A phenylalanine near the end of the target chain marks this site, on helices where leucines and isoleucines lie among aspartates and lysines. The target is an Asn/Gln amidotransferase domain-containing protein from Kandleria vitulina, and the binder is a nanobody, numbered sequentially. All structures and outcomes here are model predictions, untested by experiment.

Target: MVQQLITKVQKDPKLLDQLTAHPTKTIEQLIGVDLPDEQVDEVIKKVLANVSTDKIGDVLGGLFKK

Starting nanobody: EVQLAESGGGLVEPGGSLRLSCAASGRSFGVIGRGWGRQAPGKQRELVATIAINGEIYYVDSVKGRFTISRDNAKNTVYLQMNSLKPEDTAVYYCNAIHLLPGFDYYISWGQGTQVTVSS

In silico complex, binder last:
Amino acid sequence: MVQQLITKVQKDPKLLDQLTAHPTKTIEQLIGVDLPDEQVDEVIKKVLANVSTDKIGDVLGGLFKK
Amino acid sequence: EVQLAESGGGLVEPGGSLRLSCAASGRSFGVIGRGWGRQAPGKQRELVATIAINGEIYYVDSVKGRFTISRDNAKNTVYLQMNSLKPEDTAVYYCNAIHLLPGFDYYISWGQGTQVTVSS
Repeated sequence: MVQQLITKVQKDPKLLDQLTAHPTKTIEQLIGVDLPDEQVDEVIKKVLANVSTDKIGDVLGGLFKK
Repeated sequence: EVQLAESGGGLVEPGGSLRLSCAASGRSFGVIGRGWGRQAPGKQRELVATIAINGEIYYVDSVKGRFTISRDNAKNTVYLQMNSLKPEDTAVYYCNAIHLLPGFDYYISWGQGTQVTVSS
């Protein structure tokens, strides 16, 4: 389940935006079940940690470069 | 909204060590990094260390080799081990969380701060 979400987010940047803006609604629509907020948050953490994106690295690395 | 609570600050002699802790509670979706900043009297706040959600670690040059950031995901807690402390490390240390926004924008939420004083 989480691996399928990771793959979908990697293929569709709009889905990442939806996840950050509307996490519960987006998860519910993608997996078809209603989860408690703590479980939604854990799913999002796993998705973000496993989405390979140079852009997140650019954001964080840029904060330390002056 | 995430709530951040720092602890572990204090007074220490030069060459000494301190370990800061930062517990997070509340909603933490969209957090792509956790870390620490500091503000010395009369200076701007600067970032010190960050551990990304994927495990990558960043340090400001002035602390490399002396400070180590780590995390305990089960406790939702981030640590800053500060070794070989110098008087210039004296500052209020704030833990932070870096939040991803649409379009890869971000904002940083900050804790209340804990004082670290390095003095003879």

Each round changes the parent sequence, the best nanobody so far.

Q: The nanobody's Gly30, in CDR1, grazes target Ile44 and Leu48. In CDR3, Ile98 touches target Leu60 and Leu63, and Gly103's backbone hydrogen-bonds to target Asp17. How does G30M/I98V/G103V compare on predicted binding?

A: Roughly level, so the parent stays. Met30 reaches target Leu19, Thr20 and Leu48, Val98 loses Leu63, and Val103 keeps the backbone bond. Gain and loss may cancel.

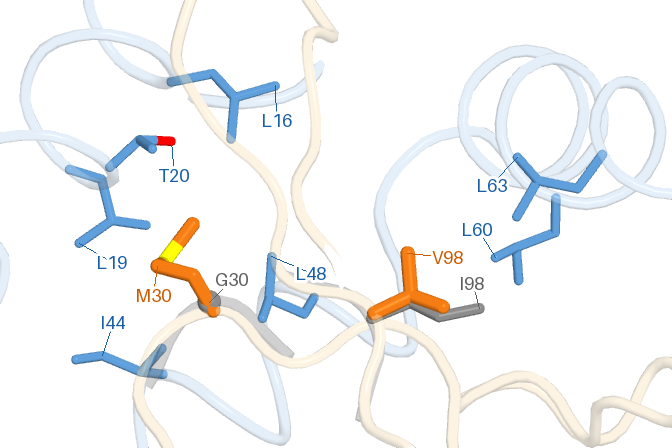
G30M and I98V near target Leu19, Leu48 and Leu60, with old side chains gray, new ones orange and target residues blue. Each close-up shows one of several predicted models, with close polar atoms joined by dashes; some don't hold up in repeat predictions, and the text doesn't count them.

Q: The binder's Arg27 forms salt bridges with target Asp37 and Asp41, while Leu100 meets target Leu16 and Thr20, and Pro102 meets Asp17. What does R27L/L100P/P102L do to predicted affinity?

A: It lowers it, leaving no reliable pose. Leucine cannot pair with aspartates, and moving a proline may reshape CDR3.

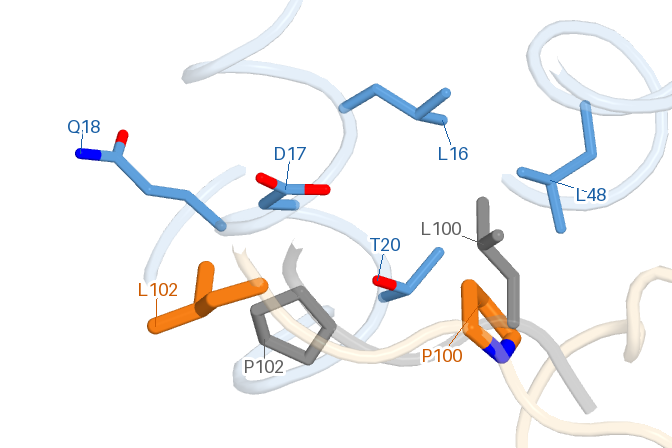
P102L and L100P near target Leu16, Asp17 and Thr20.

Q: The binder's Phe29 rests on target Pro23 and Ile44, Ile98 on Leu60 and Leu63, and Pro102 on Asp17. Does F29K/I98V/P102S tighten or loosen the modelled complex?

A: It loosens it, and the placement is uncertain. I98V was tolerated earlier, so suspicion falls on the other changes, which put polar groups where nonpolar rings sat.

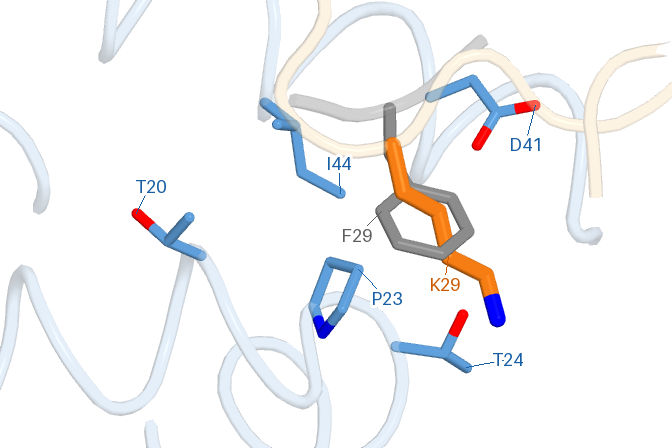
F29K near target Pro23 and Ile44.

Q: In CDR1, Arg27 pairs with the target's aspartates, Phe29 covers target Pro23 and Ile44, and Gly30 skims Ile44 and Leu48. Would ordering R27D/F29Y/G30A be expected to give a better binder?

A: No, a worse one, with no dependable pose. The binder's Asp27 would plausibly repel target Asp37 and Asp41.

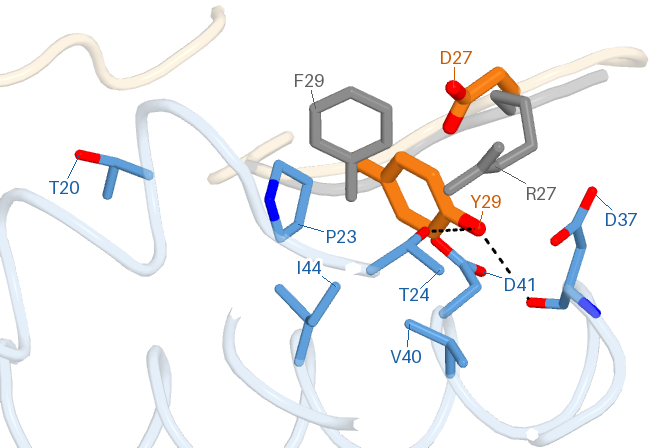
F29Y and R27D near target Pro23, Asp37 and Asp41.

Q: The binder's Arg27 bridges those aspartates, Tyr59 in CDR2 brushes target Phe64, and Ile98 meets Leu60 and Leu63. Where does R27E/Y59A/I98G stand on predicted binding?

A: Behind the parent sequence, without a settled pose. Charge reversal is again a suspect, though glycine also removes a side chain suited to the target's leucines.

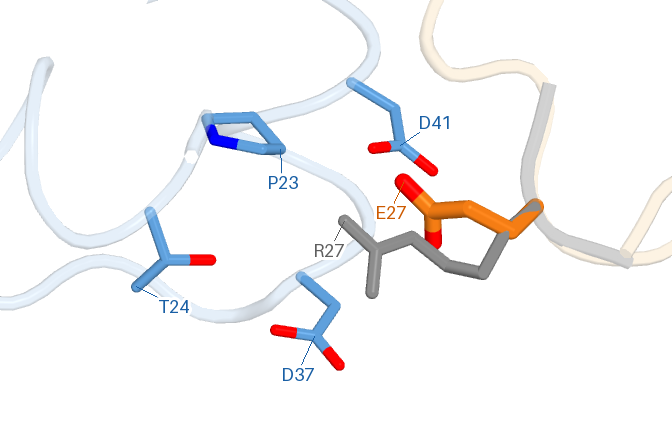
R27E, laid onto the earlier design's pose, near target Asp37 and Asp41.

Q: The binder's Phe29 touches target Pro23 and Ile44, Tyr58 lies across Leu60, Gly61 and Phe64, and Tyr59 grazes Phe64. How does F29W/Y58W/Y59K affect computed affinity?

A: It leaves it about unchanged, so the parent stays. Both tryptophans keep the old contacts, Trp29 adds a hydrogen bond to target Asp41, and Lys59 remains peripheral. Larger rings seem to fit without clear benefit.

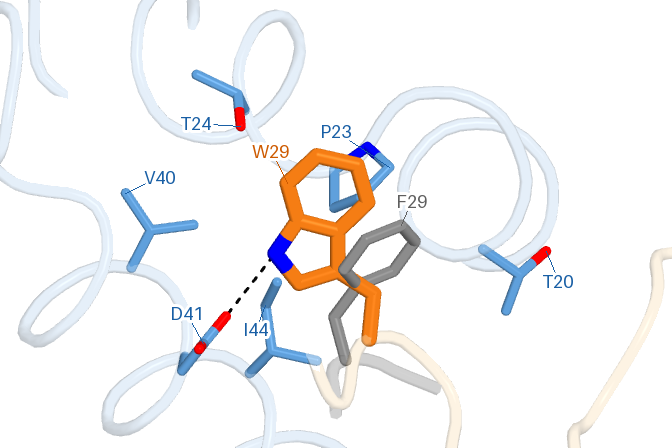
F29W near target Pro23, Asp41 and Ile44.

Q: The binder's Gly30 and Tyr59 only skim the target, while Phe104 in CDR3 sits against target Leu16, Lys55 and Ile56. Is the modelled complex tighter or looser with G30M/Y59E/F104Y?

A: Tighter, and this becomes the parent sequence. Met30 reaches target Leu19, Thr20 and Leu48, while Glu59 hardly touches Phe64. Tyr104 keeps target Leu16 and Lys55, loses Ile56 and hydrogen-bonds to Pro13's backbone. Added nonpolar contact and a tyrosine hydroxyl may both help.

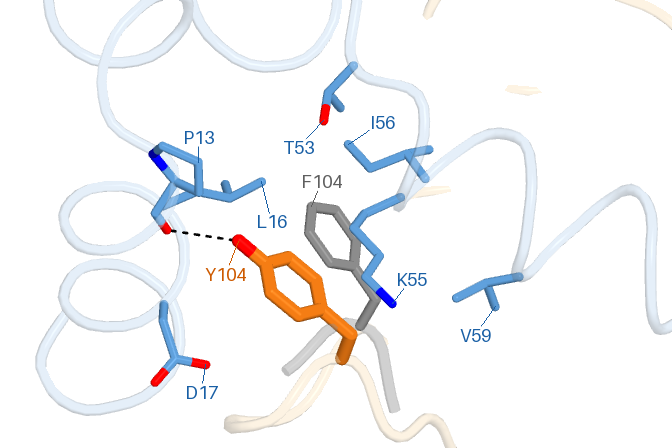
F104Y near target Pro13, Leu16 and Lys55.

Q: The binder's Met30 and Tyr104 hold those new contacts, and Glu56 in CDR2 has no steady partner. Should we expect a better binder from M30G/E56R/Y104F?

A: No, a worse one. Gly30 loses target Leu19 and Thr20, Phe104 cannot bond to Pro13, and Arg56 finds no partner. This supports Met30 and Tyr104 as a pair, without separating them.

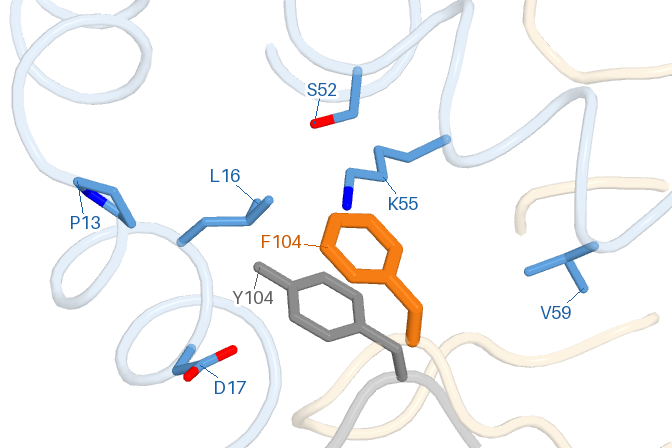
Y104F near target Pro13, Leu16 and Lys55.

Q: The binder's Tyr58 covers target Leu60, Gly61 and Phe64, Leu101 brushes Thr20, and Tyr104 engages Pro13, Leu16 and Lys55. How does Y58K/L101I/Y104K stack up on predicted binding?

A: It falls behind, with no trustworthy pose. Lysines probably replace the flat rings poorly, and the binder's Lys104 could repel target Lys55.

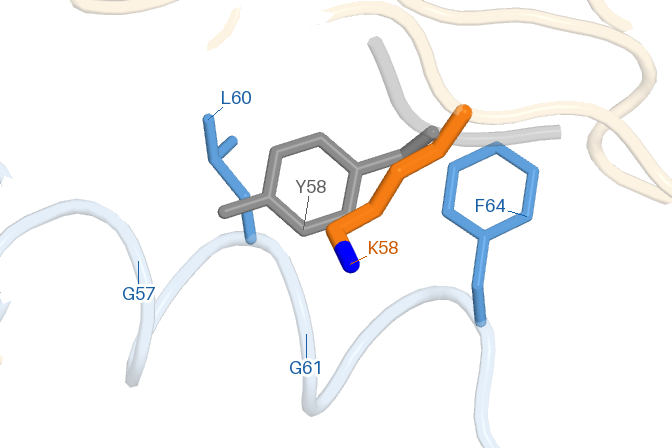
Y58K near target Leu60, Gly61 and Phe64.

Q: In CDR1, Ile32 touches target Ile56, Val59 and Leu60. The binder's Tyr58 covers target Leu60, Gly61 and Phe64, and Pro102 now meets Thr20 and Ala21. What happens to predicted affinity with I32V/Y58I/P102Q?

A: It drops. Val32 keeps only target Ile56, and Ile58 loses Gly61. Gln102 still meets target Ala21 and gains a backbone hydrogen bond to Thr20, apparently too little to offset the thinner packing.

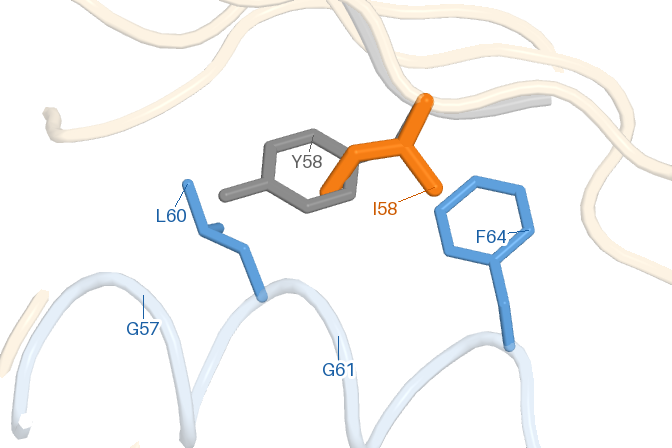
Y58I near target Leu60, Gly61 and Phe64.

Q: The binder's Phe29 now spans target Pro23, Asp37, Val40, Asp41 and Ile44. Pro102 meets target Thr20 and Ala21, and Tyr106 meets Val59 and Leu63. Does F29P/P102H/Y106S tighten or loosen the modelled complex?

A: It tightens it, and the changes carry forward. Pro29 keeps target Asp41 and Ile44, His102 keeps Ala21, and Ser106 hardly touches anything. These shrinking contacts do not explain the gain. Proline may usefully shape CDR1, since Met30 now reaches target Pro23 and Arg27 hydrogen-bonds to Thr24.

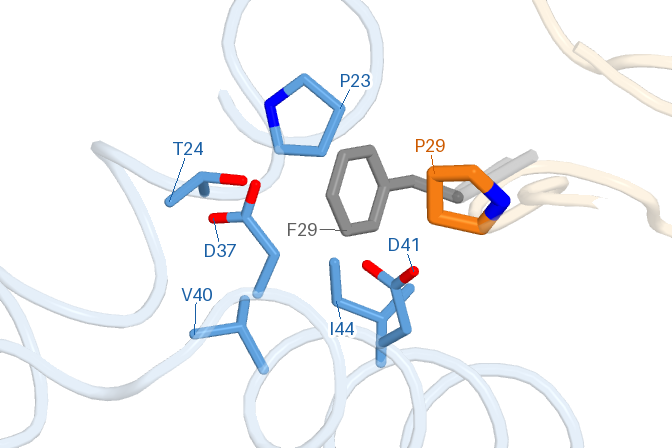
F29P near target Pro23, Asp41 and Ile44.

Q: The binder's Arg27 holds target Thr24, Asp37 and Asp41, Ile32 meets Ile56, Val59 and Leu60, and Asn54 in CDR2 touches Ala49. Is R27M/I32F/N54H a better binder to order, by prediction?

A: No, a far worse one, lacking a credible pose. Methionine forfeits the salt bridges, and phenylalanine may crowd the space isoleucine fills.

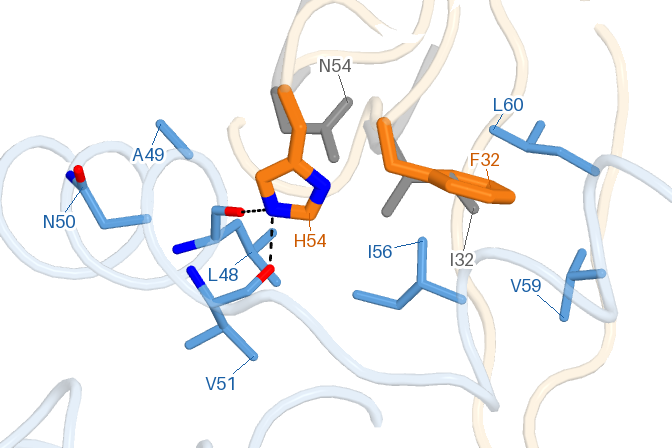
I32F and N54H near target Ala49, Ile56 and Leu60.

Q: In CDR2, Ile53 lies against target Lys45, Leu48 and Ala49. The binder's Glu59 grazes target Phe64, and Leu101 grazes Thr20. How does I53R/E59D/L101Y compare with the parent sequence on computed binding?

A: It trails. Arg53 loses target Leu48 and Ala49 and brings positive charge beside Lys45, a likely penalty. Asp59 stays marginal, and Tyr101 makes no lasting contact.

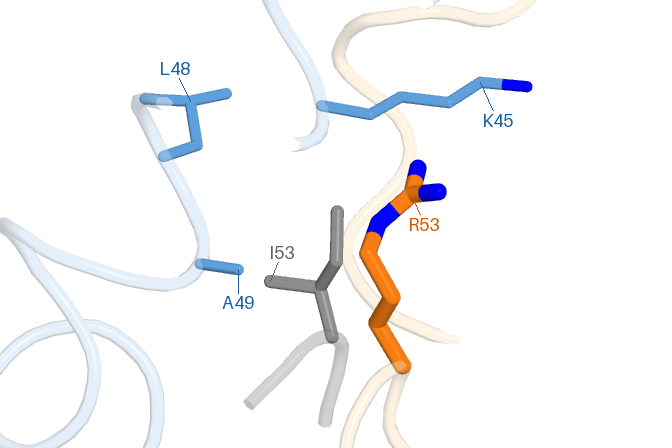
I53R near target Lys45, Leu48 and Ala49.

Q: The binder's Ser28 brushes target Lys45, while Glu56 and Tyr107 have no steady partners. What does S28A/E56R/Y107D do to predicted affinity?

A: It raises it greatly, making a new parent sequence. Ala28 still only brushes target Lys45, and Arg56 and Asp107 stay unengaged. Elsewhere, Gly103's backbone gains a hydrogen bond to target Thr20, and Arg27 loses its bond to Thr24. The contacts hardly explain so large a gain.

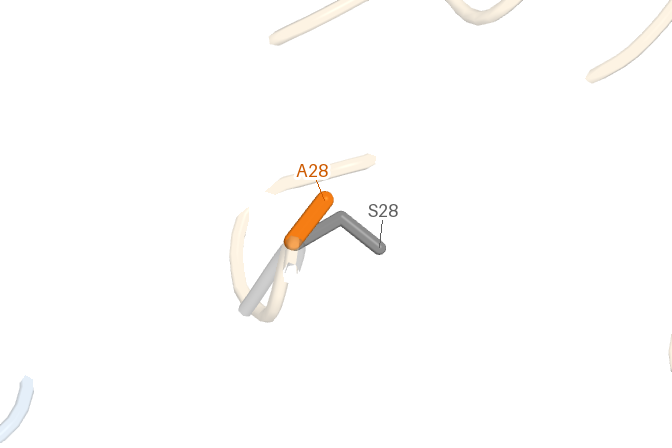
S28A, with no target residue close enough to be drawn.

Q: The binder's Pro29 touches target Asp41 and Ile44, Tyr58 covers Leu60, Gly61 and Phe64, and Ile98 meets Leu60 and Leu63. Does P29V/Y58R/I98N make the modelled complex tighter or looser?

A: Much looser, with no convincing pose. Arginine and asparagine probably suit the hydrophobic patch around target Leu60 poorly, and losing proline may add to the cost.

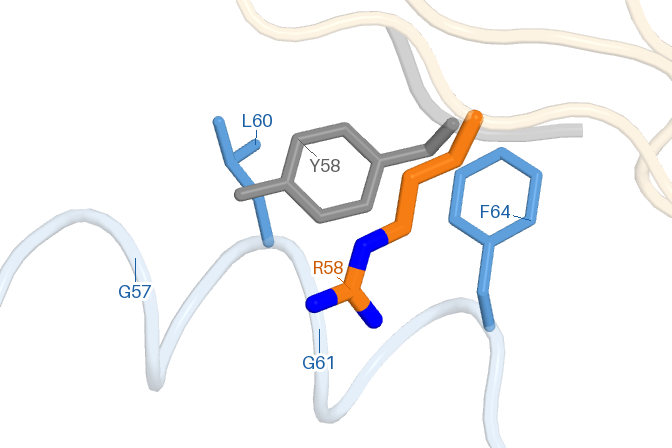
Y58R, laid onto the earlier design's pose, near target Leu60 and Phe64.

Q: The binder's Pro29 meets target Asp41 and Ile44, and Val31 has no steady contact. Tyr104 now touches target Leu16, Thr20 and Lys55 and hydrogen-bonds to Asp17. Would you expect a better binder from P29L/V31I/Y104D?

A: No, a far worse one. Leu29 shifts to target Pro23, and Ile31 grazes Leu48. Asp104 forms a salt bridge with target Lys55 but loses the ring's other partners, and the backbone bonds from His102 and Gly103 to target Thr20 vanish. One ion pair seemingly cannot replace that network.

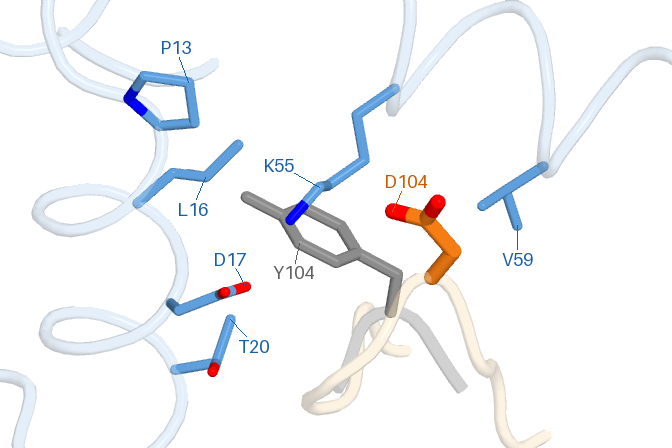
Y104D near target Leu16, Asp17 and Lys55.

Q: The binder's Met30 rests on target Leu19, Pro23 and Leu48, Val31 has no steady partner, and Tyr104 engages Leu16, Asp17, Thr20 and Lys55. Where does M30A/V31I/Y104D stand on predicted binding?

A: Far behind. Ala30 reaches only target Thr20, Ile31 grazes Leu48, and Asp104 pairs with Lys55 while the backbone bonds to Thr20 disappear again. Y104D is the likeliest shared cause, though V31I accompanies it both times.

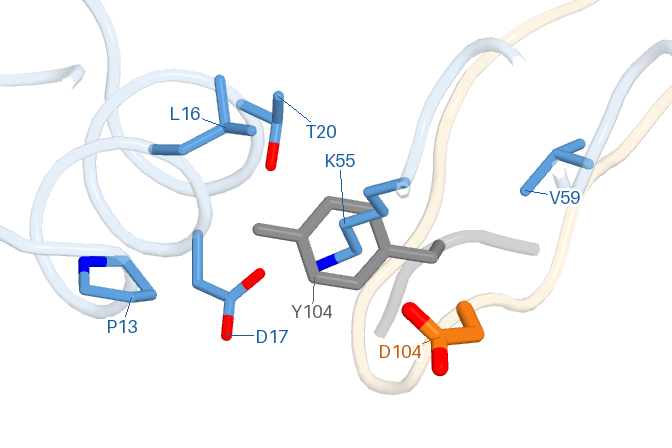
Y104D near target Asp17, Thr20 and Lys55.

The best design comes from round 14 and carries S28A/F29P/G30M/E56R/Y59E/P102H/F104Y/Y106S/Y107D. It is predicted to bind far better than the start, with a confidently modelled interface.

Final nanobody: EVQLAESGGGLVEPGGSLRLSCAASGRAPMVIGRGWGRQAPGKQRELVATIAINGRIYEVDSVKGRFTISRDNAKNTVYLQMNSLKPEDTAVYYCNAIHLLHGYDSDISWGQGTQVTVSS

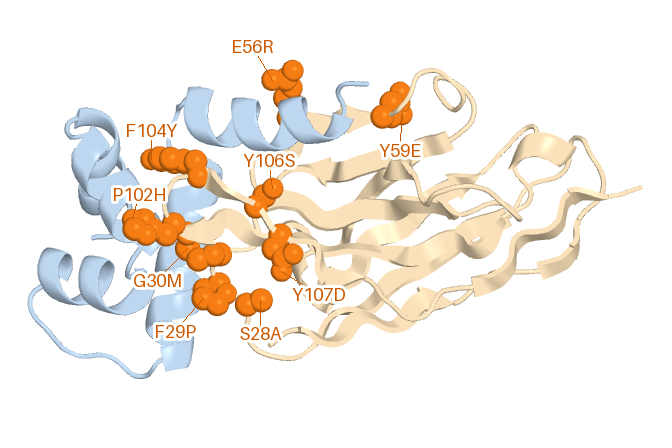
The whole final complex, target pale blue and binder pale orange, with side chains that differ from the start as orange spheres.

The predictions favor broad nonpolar coverage of the target's helices, with polar anchors alongside. On the binder, that means an aromatic ring at 58 over target Leu60, Gly61 and Phe64, supported by Leu47, Thr50 and Val60, and aliphatic side chains at 32 and 98 around target Leu60. Met30 and Ile53 cover target Leu48, with proline favored at 29. Arg27 supplies positive charge for target Asp37 and Asp41, Tyr104 offers a ring for target Leu16 and a hydrogen bond for Asp17, and the backbone at 102 and 103 holds target Thr20.

Because changes come in groups, each preference is an inference. The predictions argue against removing the positive charge at 27, putting charges at 53, 58 or 104, shrinking Met30, or placing glycine or asparagine at 98.